# Mutating a minibinder against cyclic pyranopterin monophosphate synthase

The starting design is a 70-residue minibinder that lays two helices against bacterial cyclic pyranopterin monophosphate synthase. All structures and binding outcomes here are computed, and none is measured.

Target sequence: MTAHLTHINSNGEAHMVDVSPKKETKRIAQAEGFISMKPETLALIESGETKKGDVLACARIAGIMAAKKTSDLIPLCHPLMLTNVEVTCQPHHPTSPDDACGIRVEATCALVGKTGVEMEALTAASVACLTVYDMCKAVDRGMEIQEVHLLHKEGGKSGTWDRKSENV

Starting binder: GRERRRRIQELKEEIYRLYLELMVAVKKIKSAKAKGESEEVLRRAKKELRGIIVRAQAVTEQLEAVKAQD

Structure prediction before any mutation:
């Protein structure tokens, strides 16, 4: 019985994990998301010609804020004092007629603490994508948020995990 | 069938060519802003971008209509 659901008690009910016995360690997590869009939508974003202003700067800030508010959104997450939150939003330019056009978001969260920060990184990436959608939906309602997933984590008893080494 | 798939591919290729035009227009706007070019130069660059956007929107609508035909 080395693996079981940690948010479920012996009665099968949801509960917050008790972390009081754990030691504080350095914890890092990185997540990504992608929002696909029409080429003309990306051109408006990159030219700075959107009516709502600097879309990528707003998405970065929204992602950073979301990481800090993750326990308000994800019911069983502990409130955490993040020591670092970085969010980048990078245009993805198609290289063929069949390649996607969009924005790739990466979020990195860190702290010294008793629990990992995977949910904070995932929430940041998700909300950054939602912010791009919200700011551009008047010109591209068909944008699609895709590929929200963990890329990397470090620290804690479970150690390091990498999406790239998992896929090899 | 074959004619519908060919038409879809042609429209995708046209959208990709328009994407390349969009990127050239974006670079002109960025360059004009960075160099502090006149309002007239910037206005012409923005109008060019908007013209390409209208063309790209029209081709996208055609593609969506063809895909909806089954």
């Amino acid at each position: 019985m080395t693996a079981h659901l940690t948010h479920i008690n012996s009665n099968g009910e949801a509960h917050m994990v008790d972390v009081s016995p754990k030691k504080e360690t350095k914890r890092i997590a990185q997540a990504e998301g992608f929002i696909s869009m029409k080429p003309e939508t990306l051109a408006l974003i990159e030219s700075g010609e959107t009516k709502k202003g600097d879309v990528l700067a707003c998405a970065r800030i929204a992602g950073i804020m979301a990481a800090k508010k993750t326990s308000d959104l994800i019911p069983l997450c502990h409130p955490l004092m993040l020591t670092n939150v970085e969010v980048t939003c990078q245009p993805h330019h198609p290289t063929s007629p069949d390649d996607a056009c969009g924005i790739r978001v990466e979020a990195t969260c860190a702290l010294v603490g008793k629990t990992g920060v995977e949910m904070e990184a995932l929430t940041a990436a998700s909300v950054a994508c939602l912010t791009v959608y919200d700011m551009c939906k008047a010109v591209d309602r068909g944008m699609e948020i895709q590929e929200v997933h963990l890329l990397h984590k470090e620290g804690g008893k479970s150690g390091t995990w990498d999406r790239k080494s998992e896929n090899v | 069938g074959r004619e519908r798939r060919r038409r879809i591919q042609e429209l995708k290729e046209e959208i990709y060519r328009l994407y390349l035009e969009l990127m050239v227009a974006v670079k002109k706007i960025k360059s004009a802003k960075a160099k502090g070019e006149s309002e007239e130069v910037l206005r012409r660059a923005k109008k060019e971008l908007r013209g390409i956007i209208v063309r790209a929107q029209a081709v996208t609508e055609q593609l969506e209509a063809v895909k909806a035909q089954d």

On binder helix 1, Y16 lies along the target's P94–P97 loop, while I15, Y19, L22, M23 and V26 cover a patch around target P39 and A43. Helix 2 sets I53, A56 and Q57 against target E40. Salt bridges flank this core, joining binder K12 to target D98, and binder K33 and K46 to target E49.

Each mutant is made from, and compared with, the incumbent, meaning the best design so far.

## 1. L22E + A56G

Much weaker binding is computed for L22E + A56G. Binder L22 rests on target P39, E40 and A43. Glutamate loses the proline and puts a negative charge beside target E40, which glycine at position 56 hardly reaches. Charge repulsion and a less stable helix are both plausible costs.

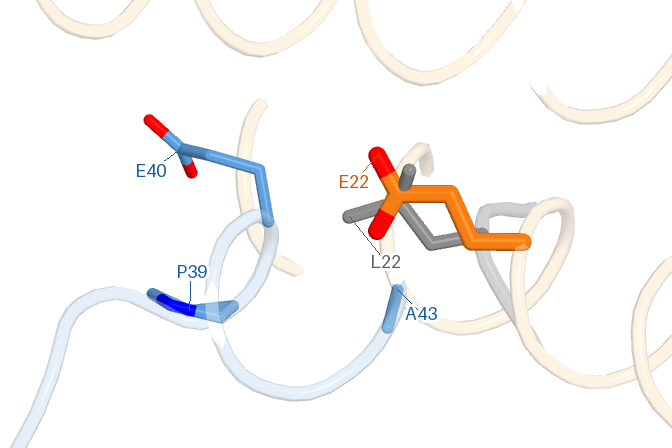
L22E beside target P39, E40 and A43, with the old side chain gray, the new one orange and target residues blue. These views use one predicted model apiece and draw its polar contacts as dashes; the text counts only contacts that most of the models share.

## 2. K12E + Y16F + E64A

The K12E + Y16F + E64A mutant falls far short of the incumbent in predicted binding. Phenylalanine still covers the target loop but lacks the hydroxyl for hydrogen bonding to the T95 backbone. K12E turns the salt bridge with target D98 into a meeting of like charges, and E64A removes a faint contact with target K38. Packing by binder E13, I15 and T60 also disappears.

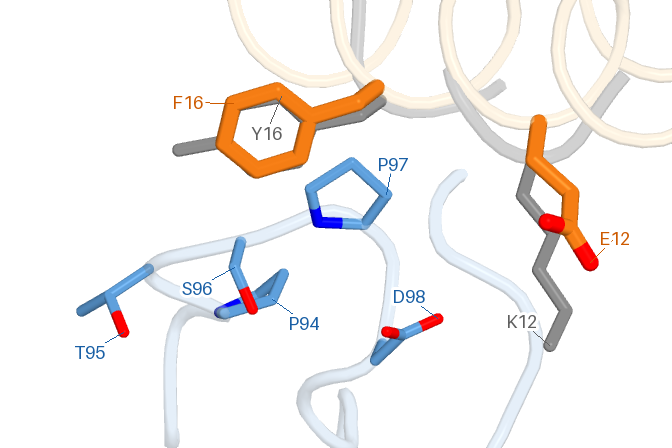
Y16F and K12E beside target P94 through D98.

## 3. Y16W + K33Y + I53K

With Y16W + K33Y + I53K, modelled binding appears greatly diminished. The mutant cannot be placed reliably, so only the old contacts offer clues. Tryptophan may fit the target loop poorly, tyrosine cannot keep the salt bridge to target E49, and lysine brings charge where isoleucine meets target L44.

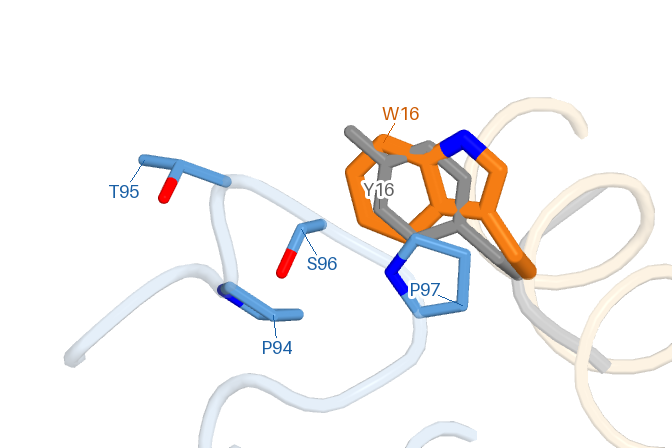
Y16W with target P94, T95, S96 and P97.

## 4. K30R + T60Q + E61D

Introducing K30R + T60Q + E61D increases predicted affinity, and all three mutations carry forward. Where binder K30 simply leans on target E46, arginine hydrogen-bonds to its backbone. Binder Q60 keeps the contact with target K38 and adds a hydrogen bond to target E40. Position 61 has no lasting contact either way, so the new bonds are the likelier explanation, though neither is tested alone.

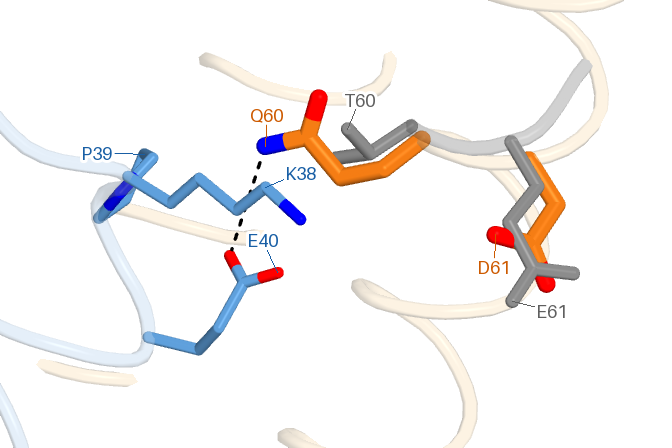
T60Q and E61D with target K38, P39 and E40.

## 5. Y16H + V26A

What Y16H + V26A does is sharply reduce predicted binding. The shorter histidine loses target P94 and the hydrogen bond to the T95 backbone, while alanine no longer reaches target E46. Binder I29 gains a contact, but M23, R50 and A56 lose theirs, suggesting a looser fit overall.

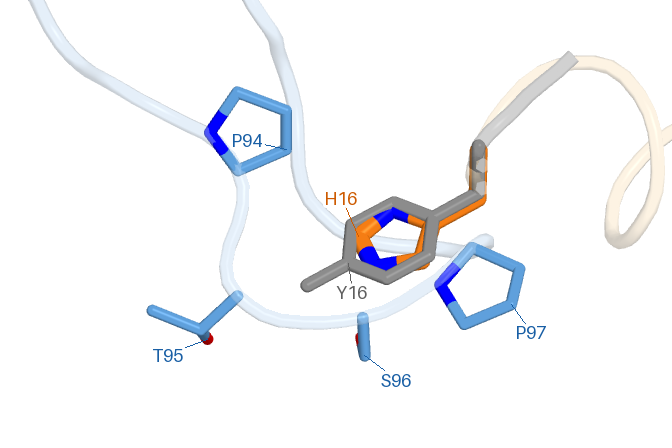
Y16H with the target's P94–P97 loop.

## 6. E13Y + A56K

Computed binding is far weaker for E13Y + A56K, and no dependable bound arrangement emerges. In the incumbent, E13 touches target P97 and the small A56 sits against target E40. Lysine might seem a good partner for that glutamate, but there may be no room for it. The tyrosine could also be responsible.

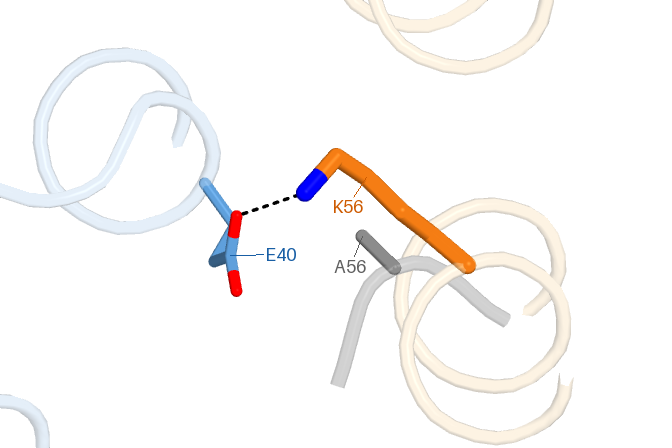
A56K with target E40.

## 7. Y19M + E64A

The Y19M + E64A mutant outperforms the incumbent in predicted binding and replaces it. Methionine meets the same target residues as tyrosine, P39, H93 and P94, and its slimmer, flexible chain may fit them more easily. Binder M23 shifts from target A43 to H93, and binder R50 loses its hydrogen bond to the target E49 backbone. Position 64 makes no stable contact before or after.

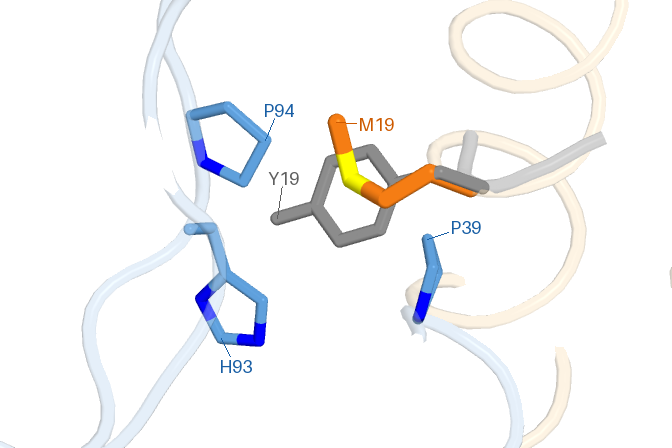
Y19M with target P39, H93 and P94.

## 8. L22I + Q57A

In the presence of L22I + Q57A, predicted binding drops steeply, and the binder's placement becomes uncertain. Binder Q57 only grazes target K38 and E40, whereas L22 is seated on target P39, E40 and A43. Suspicion therefore falls on isoleucine, which is similarly hydrophobic but branches closer to the backbone.

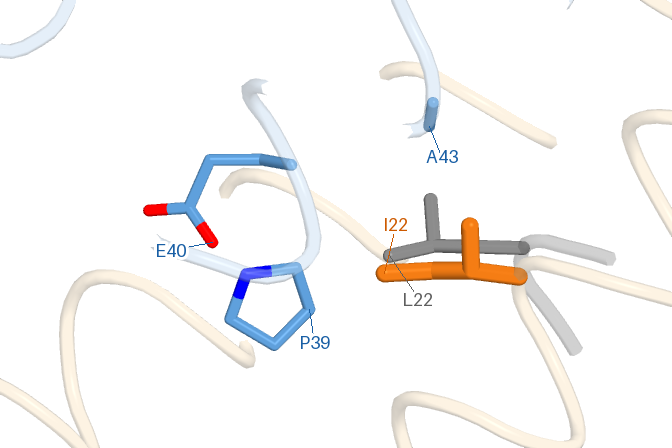
L22I with target P39, E40 and A43.

## 9. E13V + M23E + Q57M

Introducing E13V + M23E + Q57M greatly decreases predicted affinity. Valine keeps only a trace of the contact with target P97, and position 57 stays marginal. Binder E23 adds a hydrogen bond to target H93, while binder M19 loses touch with that histidine. An extra hydrogen bond does not guarantee a better design.

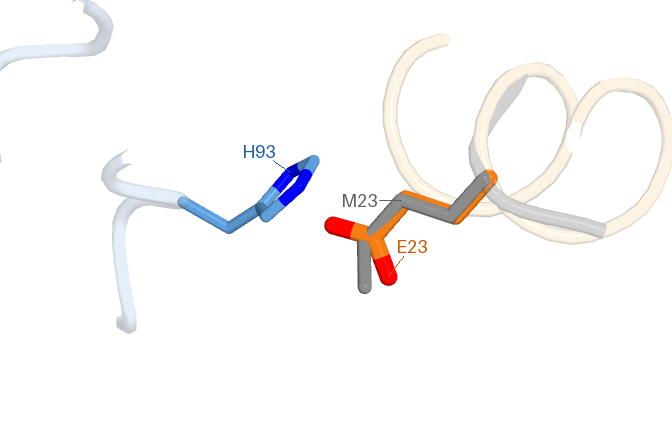
M23E with target H93.

## 10. K33Q + Q57R + Q60E

Far weaker binding is computed for K33Q + Q57R + Q60E. K33Q gives up the salt bridge to target E49 and the hydrogen bond to the target S47 backbone. Q60E replaces a hydrogen bond donor with a negative charge next to target E40. Binder R57 now lies against that glutamate, apparently without making up the losses.

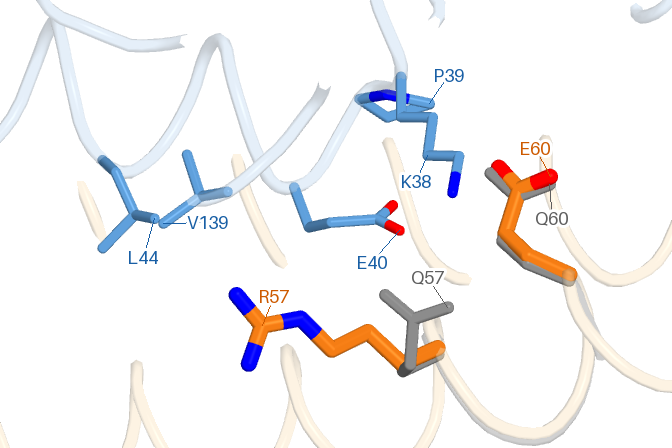
Q60E and Q57R with target K38, P39, E40, L44 and V139.

## 11. R30S + I53Y

The R30S + I53Y mutant underperforms the incumbent in modelled binding. Serine loses the hydrogen bond to the target E46 backbone, and the salt bridge from binder K33 to target E49 also goes. Tyrosine preserves packing against target E40 and L44, and binder Q57 gains a hydrogen bond to the former, so the lost polar links may explain the decline.

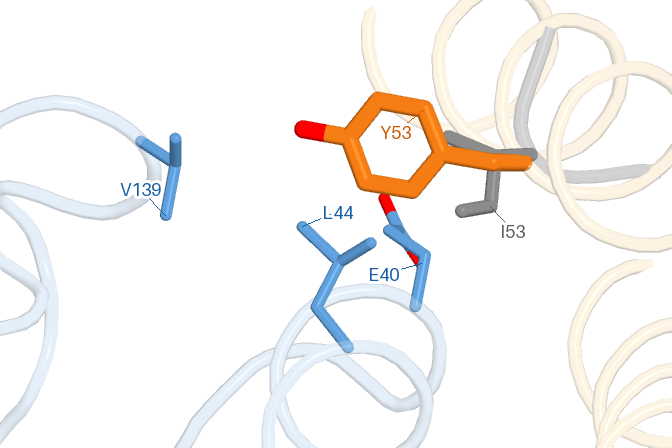
I53Y with target E40, L44 and V139.

## 12. L22I + I29A + K33R

With L22I + I29A + K33R, computed binding appears severely diminished, and the new contacts cannot be read with confidence. In the incumbent, I29 rests on target S47, and K33 bonds to target S47 and E49. Both mutants containing L22I fare badly, which hints that leucine's shape matters, although that mutation is never isolated.

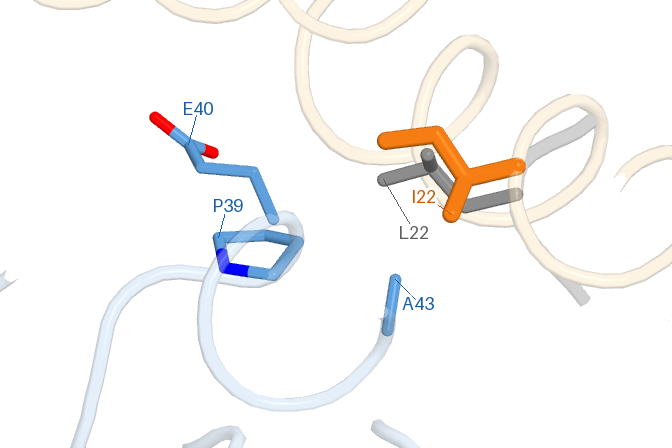
L22I shown with target P39, E40 and A43.

## 13. R4Q + E13V + M23Q

Introducing R4Q + E13V + M23Q leaves predicted affinity about the same, so the incumbent stays. Position 4 does not engage the target, valine maintains the contact with target P97, and glutamine takes methionine's place against target H93. Position 23 seems to accept a neutral polar side chain.

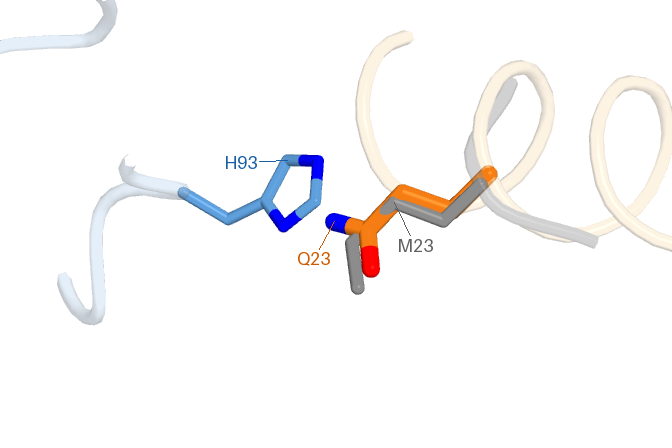
M23Q with target H93.

## 14. E13V

What E13V does alone is leave predicted binding essentially as it was, and it is not kept. Valine and glutamate both lie against target P97, so this contact probably does not depend on charge.

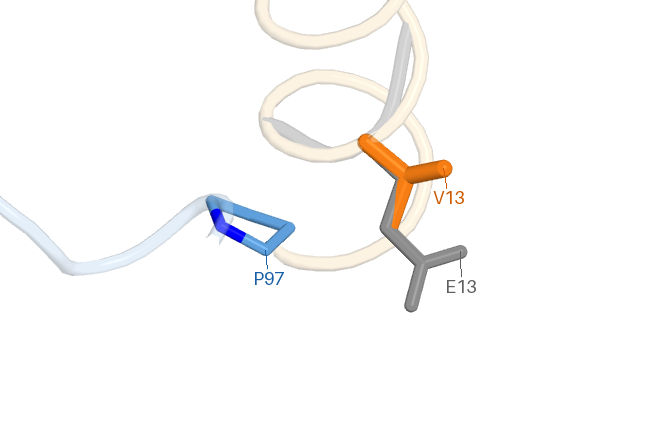
E13V with target P97.

## 15. I53D + Q60I

Computed binding is much weaker for I53D + Q60I, with no trustworthy placement on the target. Judging from the incumbent, aspartate would remove hydrophobic contact with target L44 and bring a like charge toward target E40. Isoleucine at position 60 could not supply glutamine's side-chain hydrogen bond.

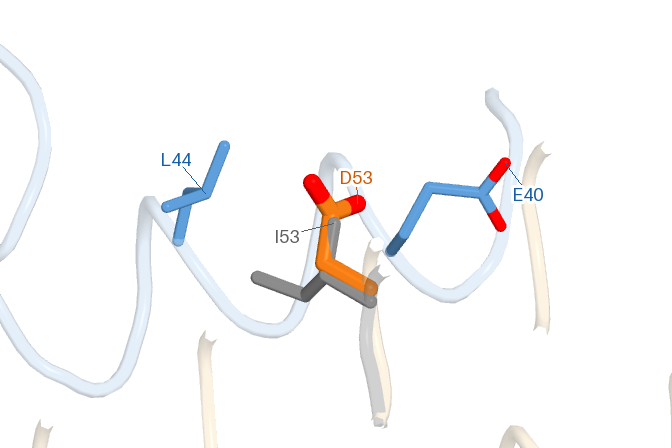
I53D laid onto the earlier design's pose, with target E40 and L44.

## 16. M23E

The M23E mutant trails the incumbent in predicted binding. As in mutant 9, glutamate hydrogen-bonds to target H93 while binder M19 loses that neighbor. Since the similarly sized glutamine is tolerated in mutant 13, negative charge near an acidic target surface is the likely problem. The drop is smaller than in mutant 9, suggesting that the other mutations there add to the harm.

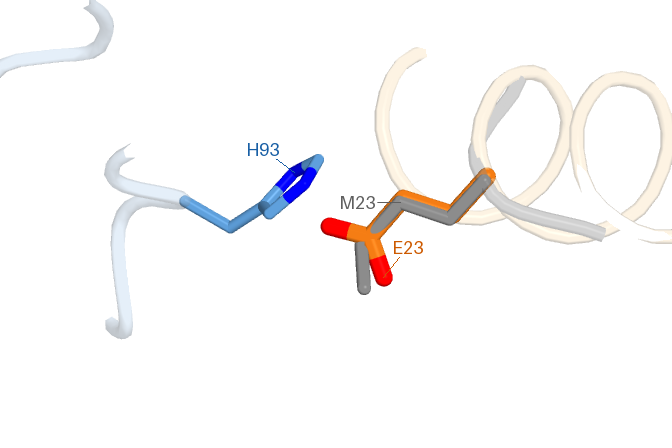
M23E beside target H93.

## 17. M19S

In the presence of M19S, modelled binding appears enhanced, and this mutant becomes the incumbent. Serine retains target P39 but gives up H93 and P94, so the contacts alone do not explain the gain. Together with mutant 7, it suggests that less bulk here lets the helix settle more comfortably.

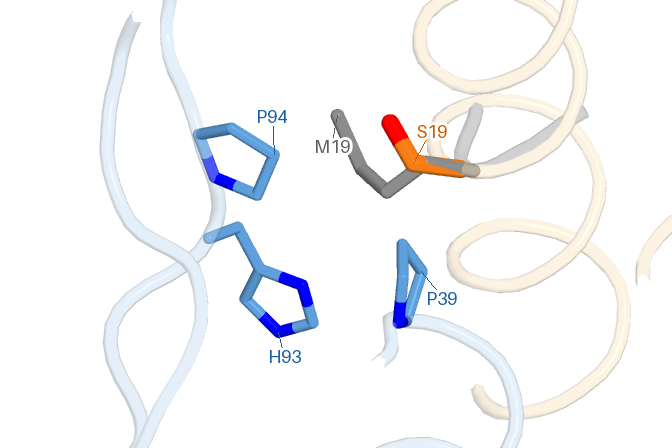
M19S with target P39, H93 and P94.

## 18. I15L

Introducing I15L leaves expected affinity roughly unchanged, and the incumbent stands. Leucine only brushes target P39 where isoleucine sits firmly against it, so this contact seems to tolerate some loosening.

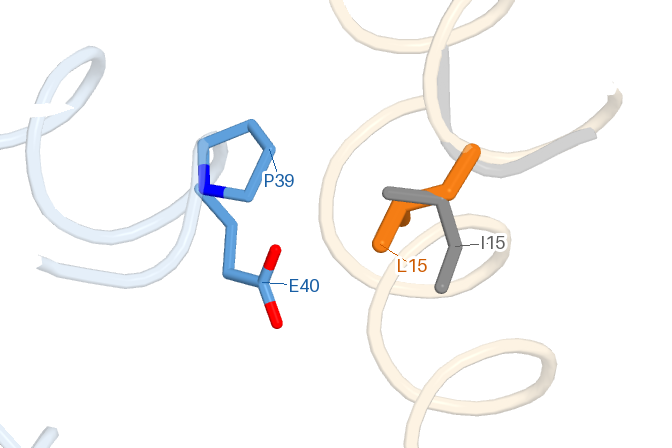
I15L with target P39 and E40.

## What this target wants from a binder

The best design is mutant 17, which differs from the start by Y19S + K30R + T60Q + E61D + E64A. It is predicted to bind far better than the starting design, and its interface is modelled with confidence.

Final binder: GRERRRRIQELKEEIYRLSLELMVAVKKIRSAKAKGESEEVLRRAKKELRGIIVRAQAVQDQLAAVKAQD

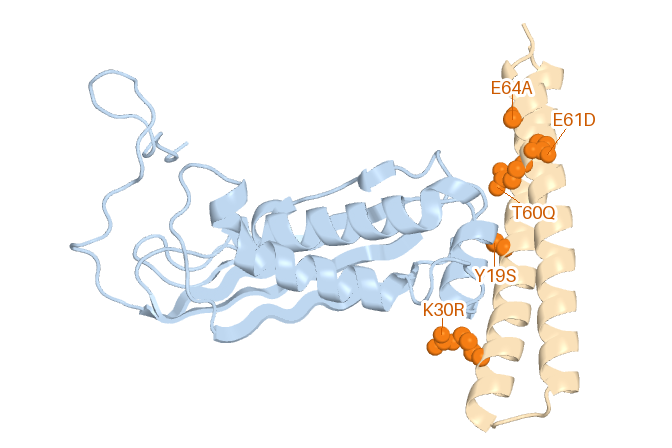
The final complex, with the target pale blue, the binder pale orange and side chains that differ from the start as orange spheres.

The predictions favor a core of binder L22, V26, I53 and a small A56 over the target helix running from P39 to S47. They also favor tyrosine at position 16, which both covers the target's P94–P97 loop and hydrogen-bonds to its backbone. Most of these preferences are inferred from combined mutations. The advantage of a small serine over methionine at position 19 is seen in isolation.

Around the core, the predictions favor positive charges and hydrogen bond donors. Binder R30 and K33 reach the target backbone at E46 and S47, and binder K33 and K46 pair with target E49. Binder Q60 rests on target K38, although its earlier hydrogen bond to target E40 is not evident in the final model. Binder positions 13 and 15 allow some variation.

The modelled outcomes argue against acidic side chains at binder positions 12, 22, 23, 53 and 60, most directly at 23. They also counsel against reshaping L22, replacing Y16 or K33, or judging a mutation only by the contacts it adds.